# Sequence variants of a minibinder against DNMP kinase

The target was DNMP kinase from Marseilleviridae.

Target sequence: MRVAFGPFMRSGKDTACLFLQKEYGGKILSFSWLLYKACNQLQETLGIPVEKDRNLLLQVGAYAKEKDPLVFVKQVREQIELNREGNIFVSDVRRKEEADMLKTQGFILIKILRDVPREYSEMEEKASALDVWDIVLDNNGTLQDFEESLKLILSR

Starting binder sequence: MSLEELIRSVLDELRERYGIPAEVTITPELGDGPRYNFVLSFIFRGRERIYVATAGSEEAIMARIRALVRRVRRLLDR

Structure prediction before any mutation:
């Protein structure tokens, strides 16, 4: 099975991927993994504390995309191709190019809705408005409600 | 208003206002399970659209359905 989640933070995307991996086995992939790795290596090389730095992520991400707009998309596609026979779950769909690539790989795209306080994100709102989401899943109940919904979706 | 009346109202609205023949599945069909599962599906602009919620009571699932229908209206009004 090939399923991807987005776009809102704190919606339960990571919980969904971990539940599905535990229940069915498979691999969890992220479009952000390469960026985090690059930033961590930069900090390590320069002797700066290795930690999450939002400003560094934004600057390195912008530089990388200026050189290759699809660099982060390509790394996920390569991992998908290396894992053809297993289940794959993607936790962080937030851009049209990410969604488009996943659809060519047979992914079902799920938008998770949850009414929680979160910092406004223009990127997340733009991603939510994209016409790419196959399923809209409400996550305003209990964890058990959410897990039952995920099983229901995958049994279709 | 009952769960059945809410679902009928949603299907009627989609058909009459938007011209969309939608399907709804609500379980348990026998009415005695601990959880209600709601699935709404329809074709819009050449693609199947699916809206899903689960809740532990009739009152709770009706609230989730109303919230999902507001999102459906936003999609269809674009």
């Amino acid at each position: 099975m090939r399923v991807a989640f987005g776009p809102f933070m704190r919606s339960g995307k990571d919980t969904a991927c971990l539940f599905l991996q535990k229940e069915y086995g498979g691999k969890i992939l992220s479009f952000s993994w390469l960026l985090y790795k690059a930033c961590n290596q930069l900090q390590e090389t320069l002797g700066i504390p290795v930690e999450k730095d939002r400003n560094l992520l934004l600057q390195v991400g912008a530089y990388a995309k200026e050189k290759d707009p699809l660099v982060f998309v390509k790394q996920v596609r390569e991992q998908i191709e290396l894992n053809r026979e297993g289940n794959i779950f993607v936790s962080d769909v937030r851009r049209k190019e990410e969604a488009d690539m996943l659809k060519t790989q047979g992914f079902i795209l799920i938008k998770i809705l949850r009414d929680v306080p979160r910092e406004y994100s223009e990127m997340e709102e733009k991603a939510s408005a994209l016409d790419v989401w196959d399923i809209v899943l409400d996550n305003n109940g209990t964890l058990q409600d959410f897990e039952e919904s995920l099983k229901l979706i995958l049994s279709r | 208003m009952s769960l059945e009346e809410l679902i009928r109202s949603v299907l009627d609205e989609l058909r009459e206002r938007y011209g969309i023949p939608a399907e709804v599945t609500i379980t348990p069909e026998l009415g005695d399970g601990p959880r209600y599962n709601f699935v709404l599906s329809f074709i819009f602009r050449g693609r199947e659209r699916i809206y899903v919620a689960t809740a532990g009571s009739e009152e709770a699932i009706m609230a989730r359905i109303r919230a999902l229908v507001r999102r459906v209206r936003r999609l269809l009004d674009r």

All structures and outcomes below were computed, and none was measured in an assay.

## 1. Ala53Asp

Bearing Ala53Asp, the binder was predicted to bind far less strongly than the starting design, which remained the running best. Ala53, on binder strand 3, had rested against target Asp138, and the mutant could not be placed reliably on the target. A larger, negatively charged side chain probably crowded and repelled that aspartate.

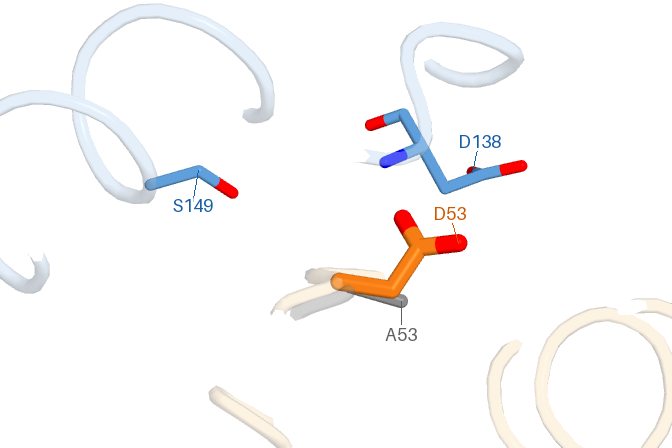
Ala53Asp overlaid on the earlier pose near target Asp138 and Ser149, with the old side chain gray, the new one orange and target residues blue. Each close-up shows one of several predicted models, with close polar atoms joined by dashes; the text goes by what most predictions agree on, which may be fewer bonds.

## 2. Val52Arg

Against the target, the Val52Arg form was predicted to perform far worse than the running best. Binder Val52 had joined strand 3 to target Val136 and Asp138 through backbone hydrogen bonds, while its side chain met target Leu137 and Ile153. No dependable binding mode emerged for the mutant, suggesting that this nonpolar patch could not accommodate a long, charged residue.

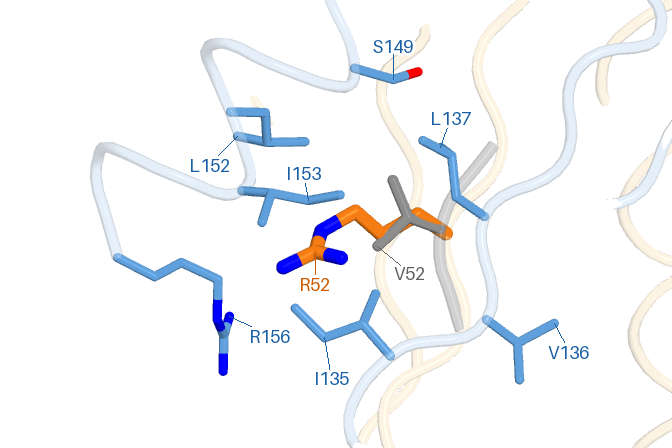
Val52Arg overlaid on the earlier pose, with target Leu137, Leu152 and Ile153.

## 3. Ala53Gly/Arg64Gly

The predicted effect of Ala53Gly/Arg64Gly was a large reduction in target engagement. Both binder residues had touched target Asp138, and Arg64, on helix 2, had formed a salt bridge with it and also contacted target Asn140. The mutant's position on the target was uncertain. The glycines removed both side chains and may have loosened the fold, but their effects could not be separated.

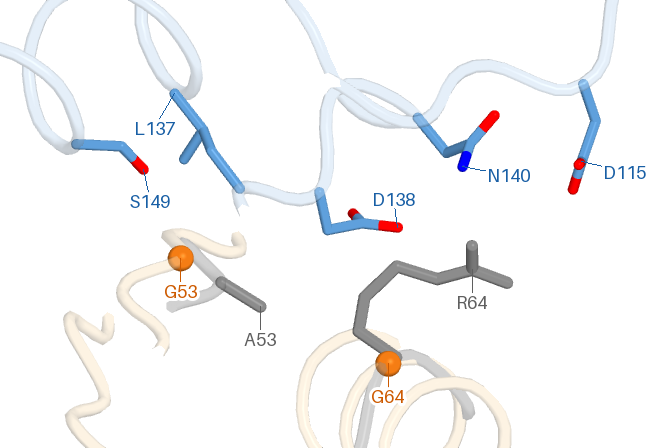
Ala53Gly/Arg64Gly overlaid on the earlier pose near target Asp138 and Asn140.

## 4. Val72Met

In terms of predicted binding, Val72Met made the binder far superior to the running best, and it was carried forward. Neither valine nor methionine at this helix 2 position made a persistent contact with the target, so the contacts did not explain the gain. Better packing within the binder was one possibility.

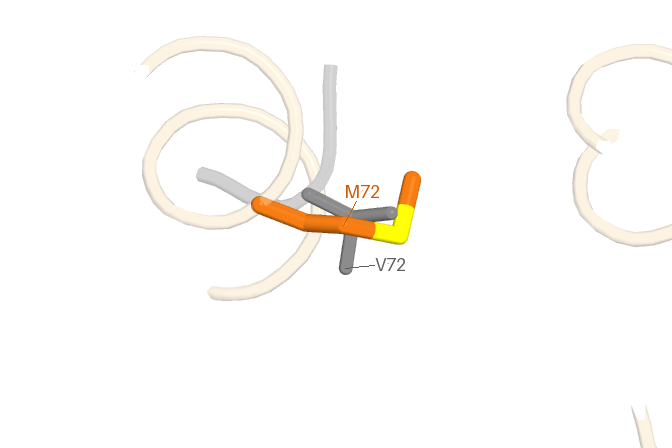
Val72Met, with no target residue near enough to be drawn.

## 5. Thr54Ser

With Thr54Ser, the binder was predicted to bind far less strongly than the running best, and the candidate was dropped. On binder strand 3, Thr54 had contacted target Asp145 and Glu148 and hydrogen-bonded to target Ser149. Serine kept that bond and added one involving the backbone, but no longer reached Glu148. Losing threonine's methyl group may have cost packing or strand stability in this sequence context.

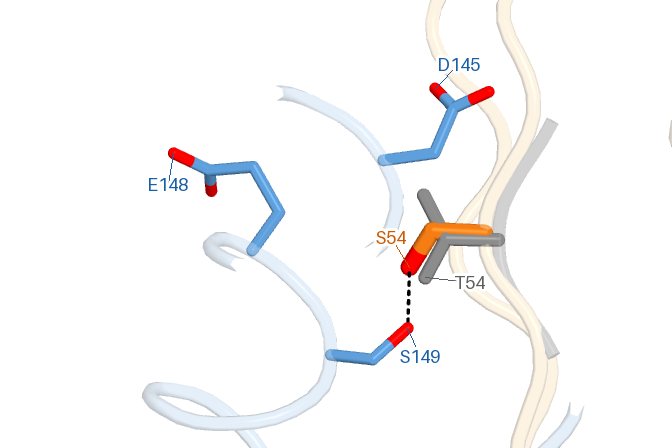
Thr54Ser beside target Asp145, Glu148 and Ser149.

## 6. Arg64His/Leu75Val

The Arg64His/Leu75Val form performed far worse than the running best in the predictions. On binder helix 2, His64 preserved the contacts with target Asn140 but replaced the salt bridge to target Asp138 with a hydrogen bond. Binder Val75 lost the marginal contact that leucine had made with target Asp131. The missing charge pair was a plausible cause, although neither mutation was tested alone.

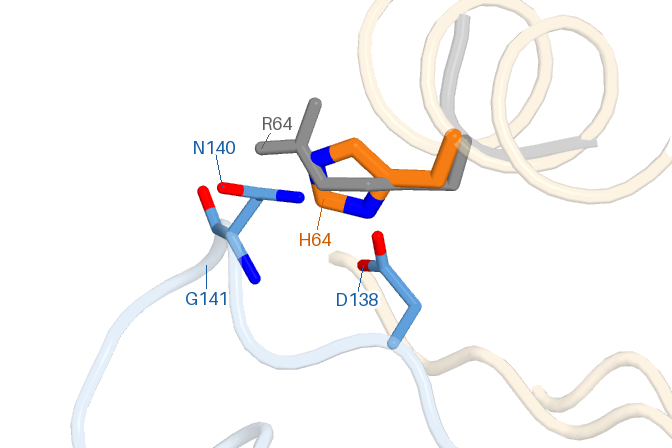
Arg64His beside target Asp138, Asn140 and Gly141.

## 7. Val39Tyr/Thr54Met

Val39Tyr/Thr54Met sharply reduced modelled target engagement relative to the running best. Val39, on binder strand 2, had lain against target Leu152, and binder Thr54 had hydrogen-bonded to target Ser149. No reliable complex was obtained for the mutant. Both replacements were bulkier and methionine lacked a hydroxyl group, so either could have spoiled the fit against the target helix.

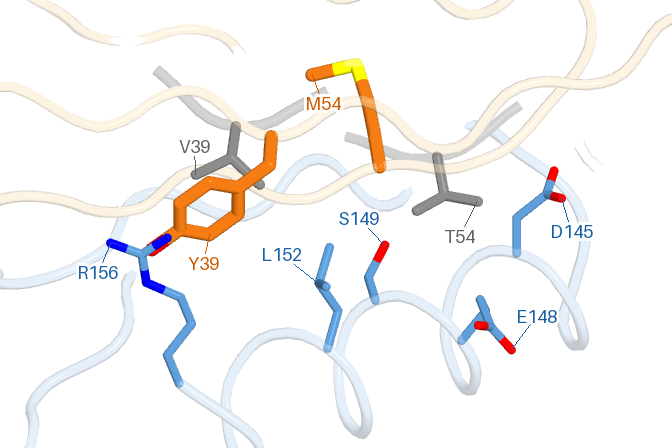
Val39Tyr/Thr54Met overlaid on the earlier pose near target Ser149, Leu152 and Arg156.

## 8. Tyr51Gln

For predicted binding, Tyr51Gln left the binder far inferior to the running best. Both side chains at this strand 3 position touched target Val136, so the difference probably lay in the nature of the contact. An aromatic ring offers valine a broad nonpolar face that a flexible, polar glutamine cannot supply.

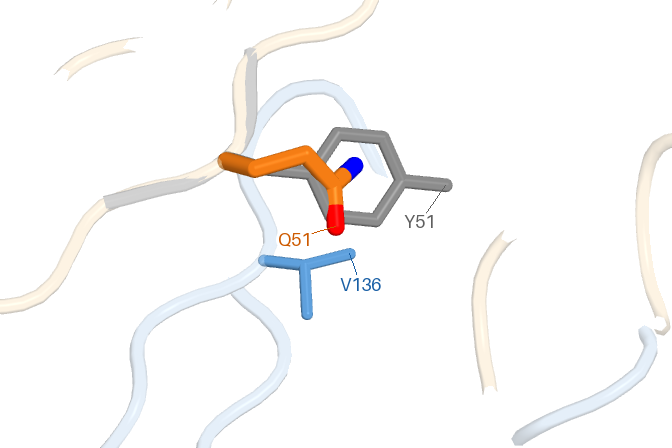
Tyr51Gln beside target Val136.

## 9. Ile50His

Carrying Ile50His, the binder was expected to bind less strongly than the running best. Histidine retained the strand 3 backbone hydrogen bonds to target Asp134 and Val136 and the contact with target Ile135. Nearby, the salt bridge from binder Glu48 to target Arg156 disappeared. That loss, together with a more polar ring against Ile135, may have accounted for the decline.

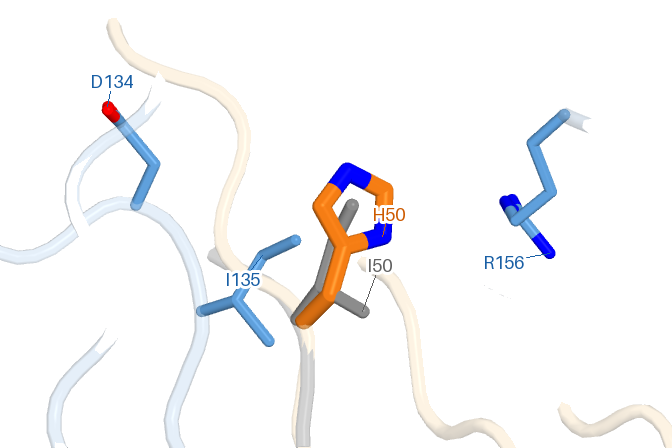
Ile50His beside target Asp134, Ile135 and Arg156.

## 10. Arg71Glu

Against the target, the Arg71Glu form was predicted to perform better, and it became the running best. Arg71, on binder helix 2, had touched target Leu113 while holding a positive charge close to target Lys111. Glutamate formed a salt bridge with that lysine, kept the Leu113 contact and also reached target Val136. Turning repulsion into attraction was the likely source of the gain.

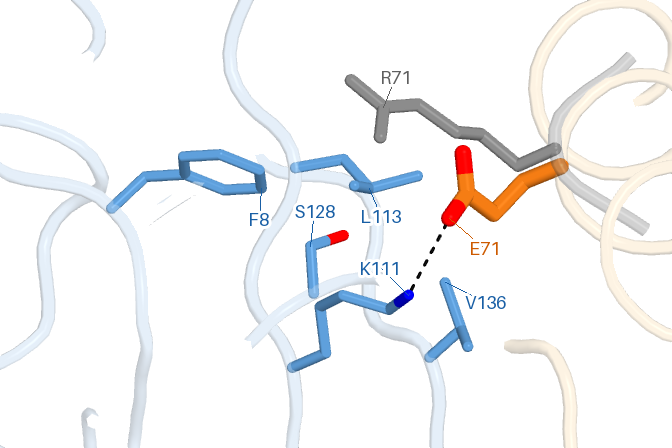
Arg71Glu with target Lys111, Leu113 and Val136.

## 11. Ala67Arg

After Ala67Arg, computed target engagement was comparable to that of the running best, and the mutation was not retained. Ala67, on binder helix 2, had made no lasting target contact, whereas arginine formed a salt bridge with target Asp115. Binder Ala53 meanwhile lost contact with target Asp138. The two changes may have offset each other, or the new charge pair may have been worth little.

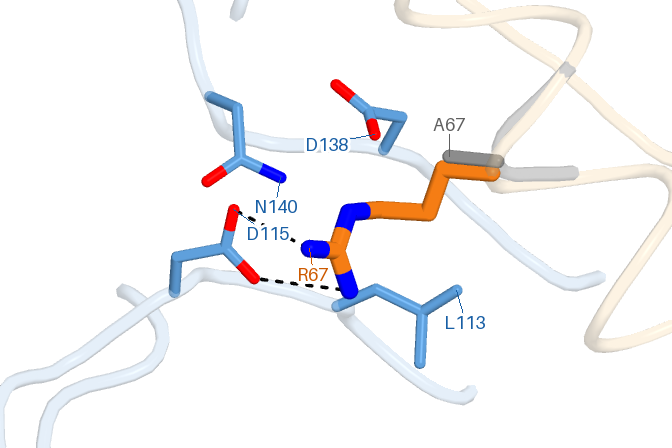
Ala67Arg with target Leu113, Asp115, Asp138 and Asn140.

## 12. Arg35Tyr/Ala55Arg

In terms of predicted binding, Arg35Tyr/Ala55Arg made the binder inferior to the running best. On binder strand 2, Tyr35 gave up arginine's hydrogen bond to target Gln144 and salt bridge to target Asp145. On strand 3, Arg55 paired with Asp145, which alanine had only grazed. Binder Thr54 shifted its packing from Asp145 to target Ser149, while binder Asn37 and Val52 lost contact with target Leu152 and Ser149, respectively. The relocated salt bridge apparently did not make up for these disturbances.

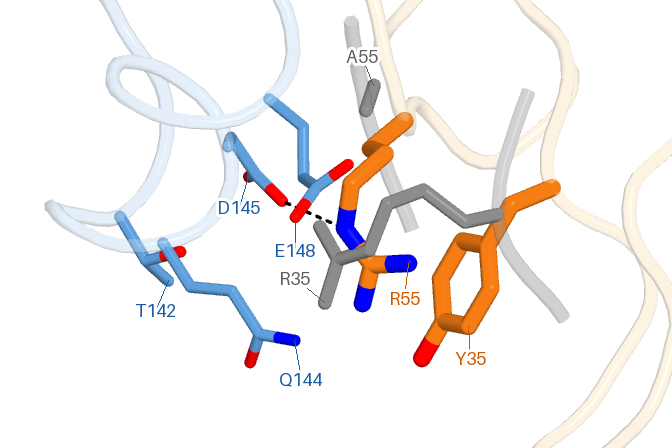
Arg35Tyr/Ala55Arg with target Gln144, Asp145 and Glu148.

## 13. Tyr51Lys

Bearing Tyr51Lys, the binder was predicted to bind far less strongly than the running best. Lysine still touched target Val136, but binder Ala53 no longer met target Asp138. As with glutamine at this position, a flexible chain with a polar end seemed a poor substitute for the aromatic ring.

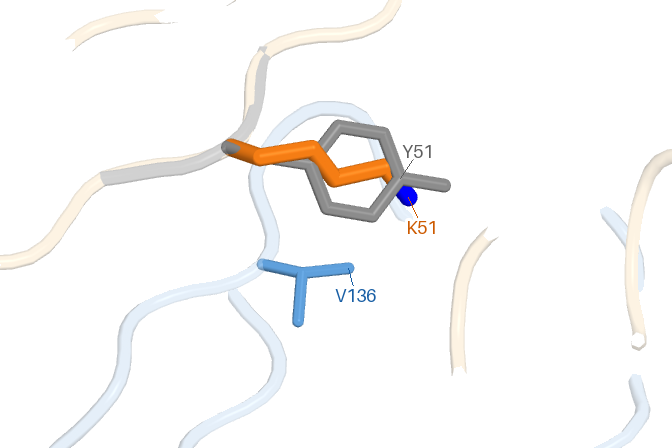
Tyr51Lys beside target Val136.

## 14. Arg78Gln

The Arg78Gln form performed on a par with the running best in the predictions and was not kept. At the binder's C-terminus, glutamine preserved the hydrogen bond to the backbone of target Ala129 but lost arginine's packing against that residue. Binder Glu71 gained packing against target Lys111. The positive side chain at the terminus appeared dispensable.

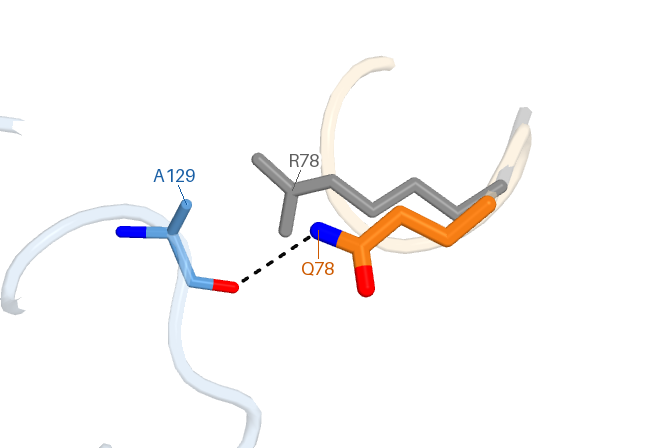
Arg78Gln beside target Ala129.

## 15. Ile50Val

Ile50Val had little effect on modelled target engagement, and the running best stood. Valine maintained the strand 3 backbone pairing and the contact with target Ile135, and also touched target Arg156. Set beside the histidine result, this suggested that a branched, nonpolar side chain mattered more here than its exact length.

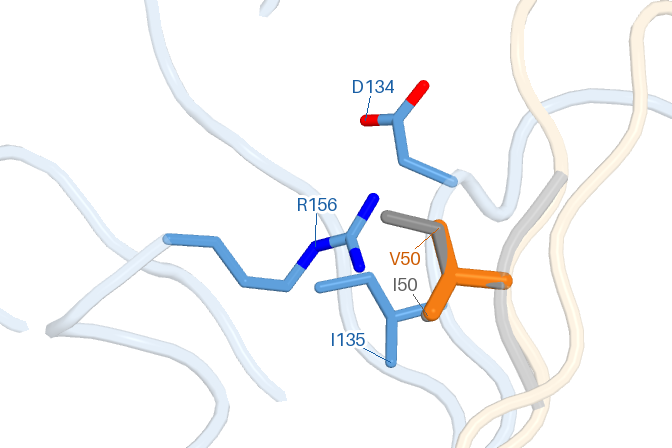
Ile50Val beside target Asp134, Ile135 and Arg156.

## 16. Pro28Val/Thr54Ser

For predicted binding, Pro28Val/Thr54Ser made the binder superior to the running best, and both mutations were carried forward. Position 28, on binder strand 1, had no stable target contact before or after. Binder Ser54 lay against target Glu148 and Ser149, leaving target Asp145, and its hydrogen bond to Ser149 now involved the backbone. Binder Val39 and Ile50 gained contacts with target Arg156. Binder Arg35 gained packing against Asp145 but lost its hydrogen bond to target Gln144, and binder Ala53 lost contact with target Asp138.

Thr54Ser alone had fared far worse in candidate 5. Replacing proline, which fits poorly in strands, may have let the sheet settle differently. However, Pro28Val was never tested alone and Arg71Glu had been added in the meantime, so the gain could not be assigned to either mutation.

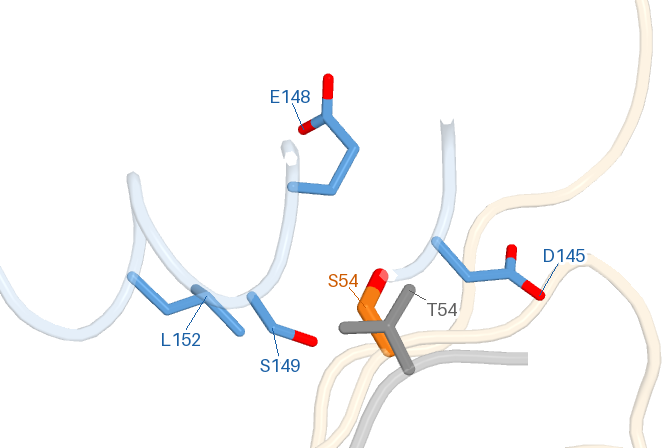
Thr54Ser with target Asp145, Glu148, Ser149 and Leu152.

## 17. Leu68Lys

With Leu68Lys, the binder was expected to bind far less strongly than the running best. Leu68, on binder helix 2, had rested against target Val136 and Asp138. Lysine kept only the Asp138 contact, without forming a salt bridge, and binder Val39 lost contact with target Arg156. Nonpolar cover for Val136 was probably worth more than another positive charge near the aspartate.

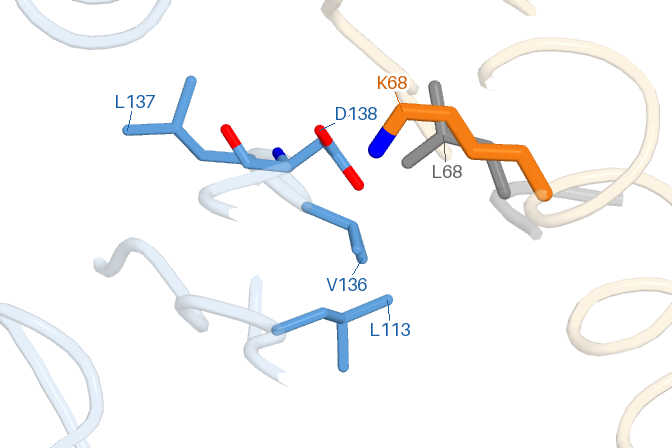
Leu68Lys with target Leu113, Val136, Leu137 and Asp138.

## 18. Arg35Asn/Val52Lys

Against the target, the Arg35Asn/Val52Lys form was predicted to perform far worse than the running best. Binder Asn35 lost the salt bridge to target Asp145 and only brushed the target helix. Binder Lys52 kept valine's contacts but brought a charge among target Leu137, Leu152 and Ile153. Binder Asn37, Val39 and Ser54 also lost contacts, although binder Arg45 and Arg64 gained salt bridges to target Asp131 and Asp115, respectively. A penalty for burying charge would agree with Val52Arg, but either mutation could have contributed.

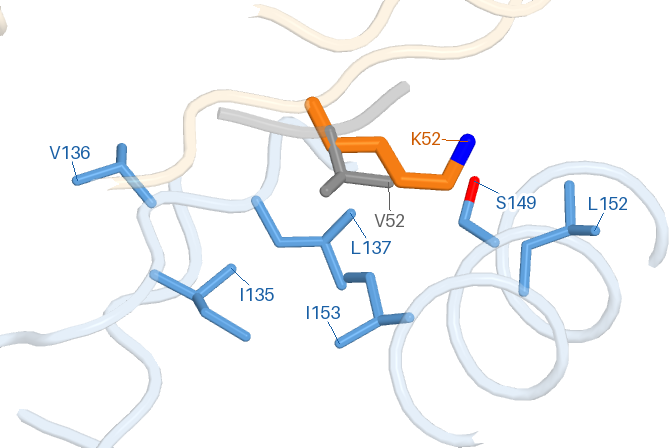
Val52Lys with target Leu137, Ser149, Leu152 and Ile153.

## 19. Arg78Glu

Arg78Glu left computed target engagement comparable to that of the running best and was not adopted. Glutamate at the binder's C-terminus lost both the hydrogen bond and the packing that arginine had made with target Ala129. Together with Arg78Gln, this implied that the terminal contact contributed little.

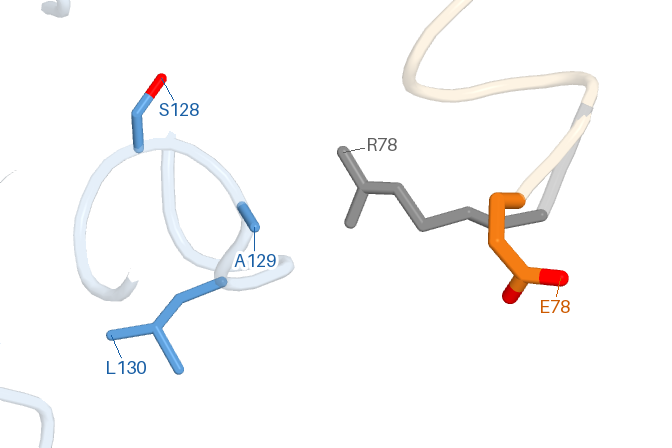
Arg78Glu near target Ser128, Ala129 and Leu130.

## Overall best design and target preferences

Candidate 16 was the overall best, differing from the start by Pro28Val/Thr54Ser/Arg71Glu/Val72Met. It was predicted to bind far better than the starting design, and its interface was modelled with confidence.

Final binder sequence: MSLEELIRSVLDELRERYGIPAEVTITVELGDGPRYNFVLSFIFRGRERIYVASAGSEEAIMARIRALVREMRRLLDR

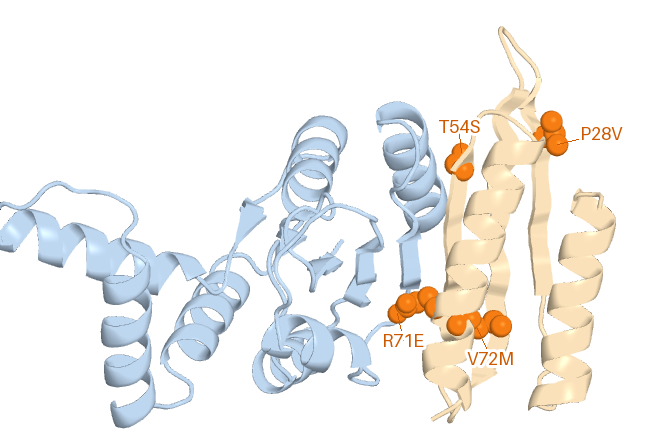
The final complex, with the target pale blue, the binder pale orange and side chains that differ from the start shown as orange spheres.

The predictions favored a binder whose strand 3 paired, through the backbone at positions 50 and 52, with target Asp134, Val136 and Asp138, and surrounded that pairing with nonpolar side chains. On the binder, this meant isoleucine or valine at 50 against target Ile135, valine at 52 against target Leu137 and Ile153, and both Tyr51 and Leu68 against target Val136. Every candidate that put a more polar or charged residue at one of these positions ranked lower.

Around this core, the preferred designs matched the target's local charges. Binder Glu71 faced target Lys111, and binder Arg64, Arg35 and Glu48 paired with target Asp138, Asp145 and Arg156, respectively, although only position 71 was tested by a single mutation. Binder Arg47 and Arg49 also paired with target Asp131 but were never varied. An extra salt bridge from binder position 67 brought no gain, and position 78 tolerated either charge.

The predictions also favored small residues at binder positions 53 and 54: alanine at 53, avoiding an acid beside target Asp138, and a hydroxyl-bearing residue at 54 near target Ser149, with the choice of serine or threonine depending on the surrounding sequence. Enlarging binder positions 39 and 54 together was disfavored, as was placing glycine at both 53 and 64. Away from direct contact, methionine was strongly preferred to valine at binder position 72, possibly because it supported the fold behind the interface.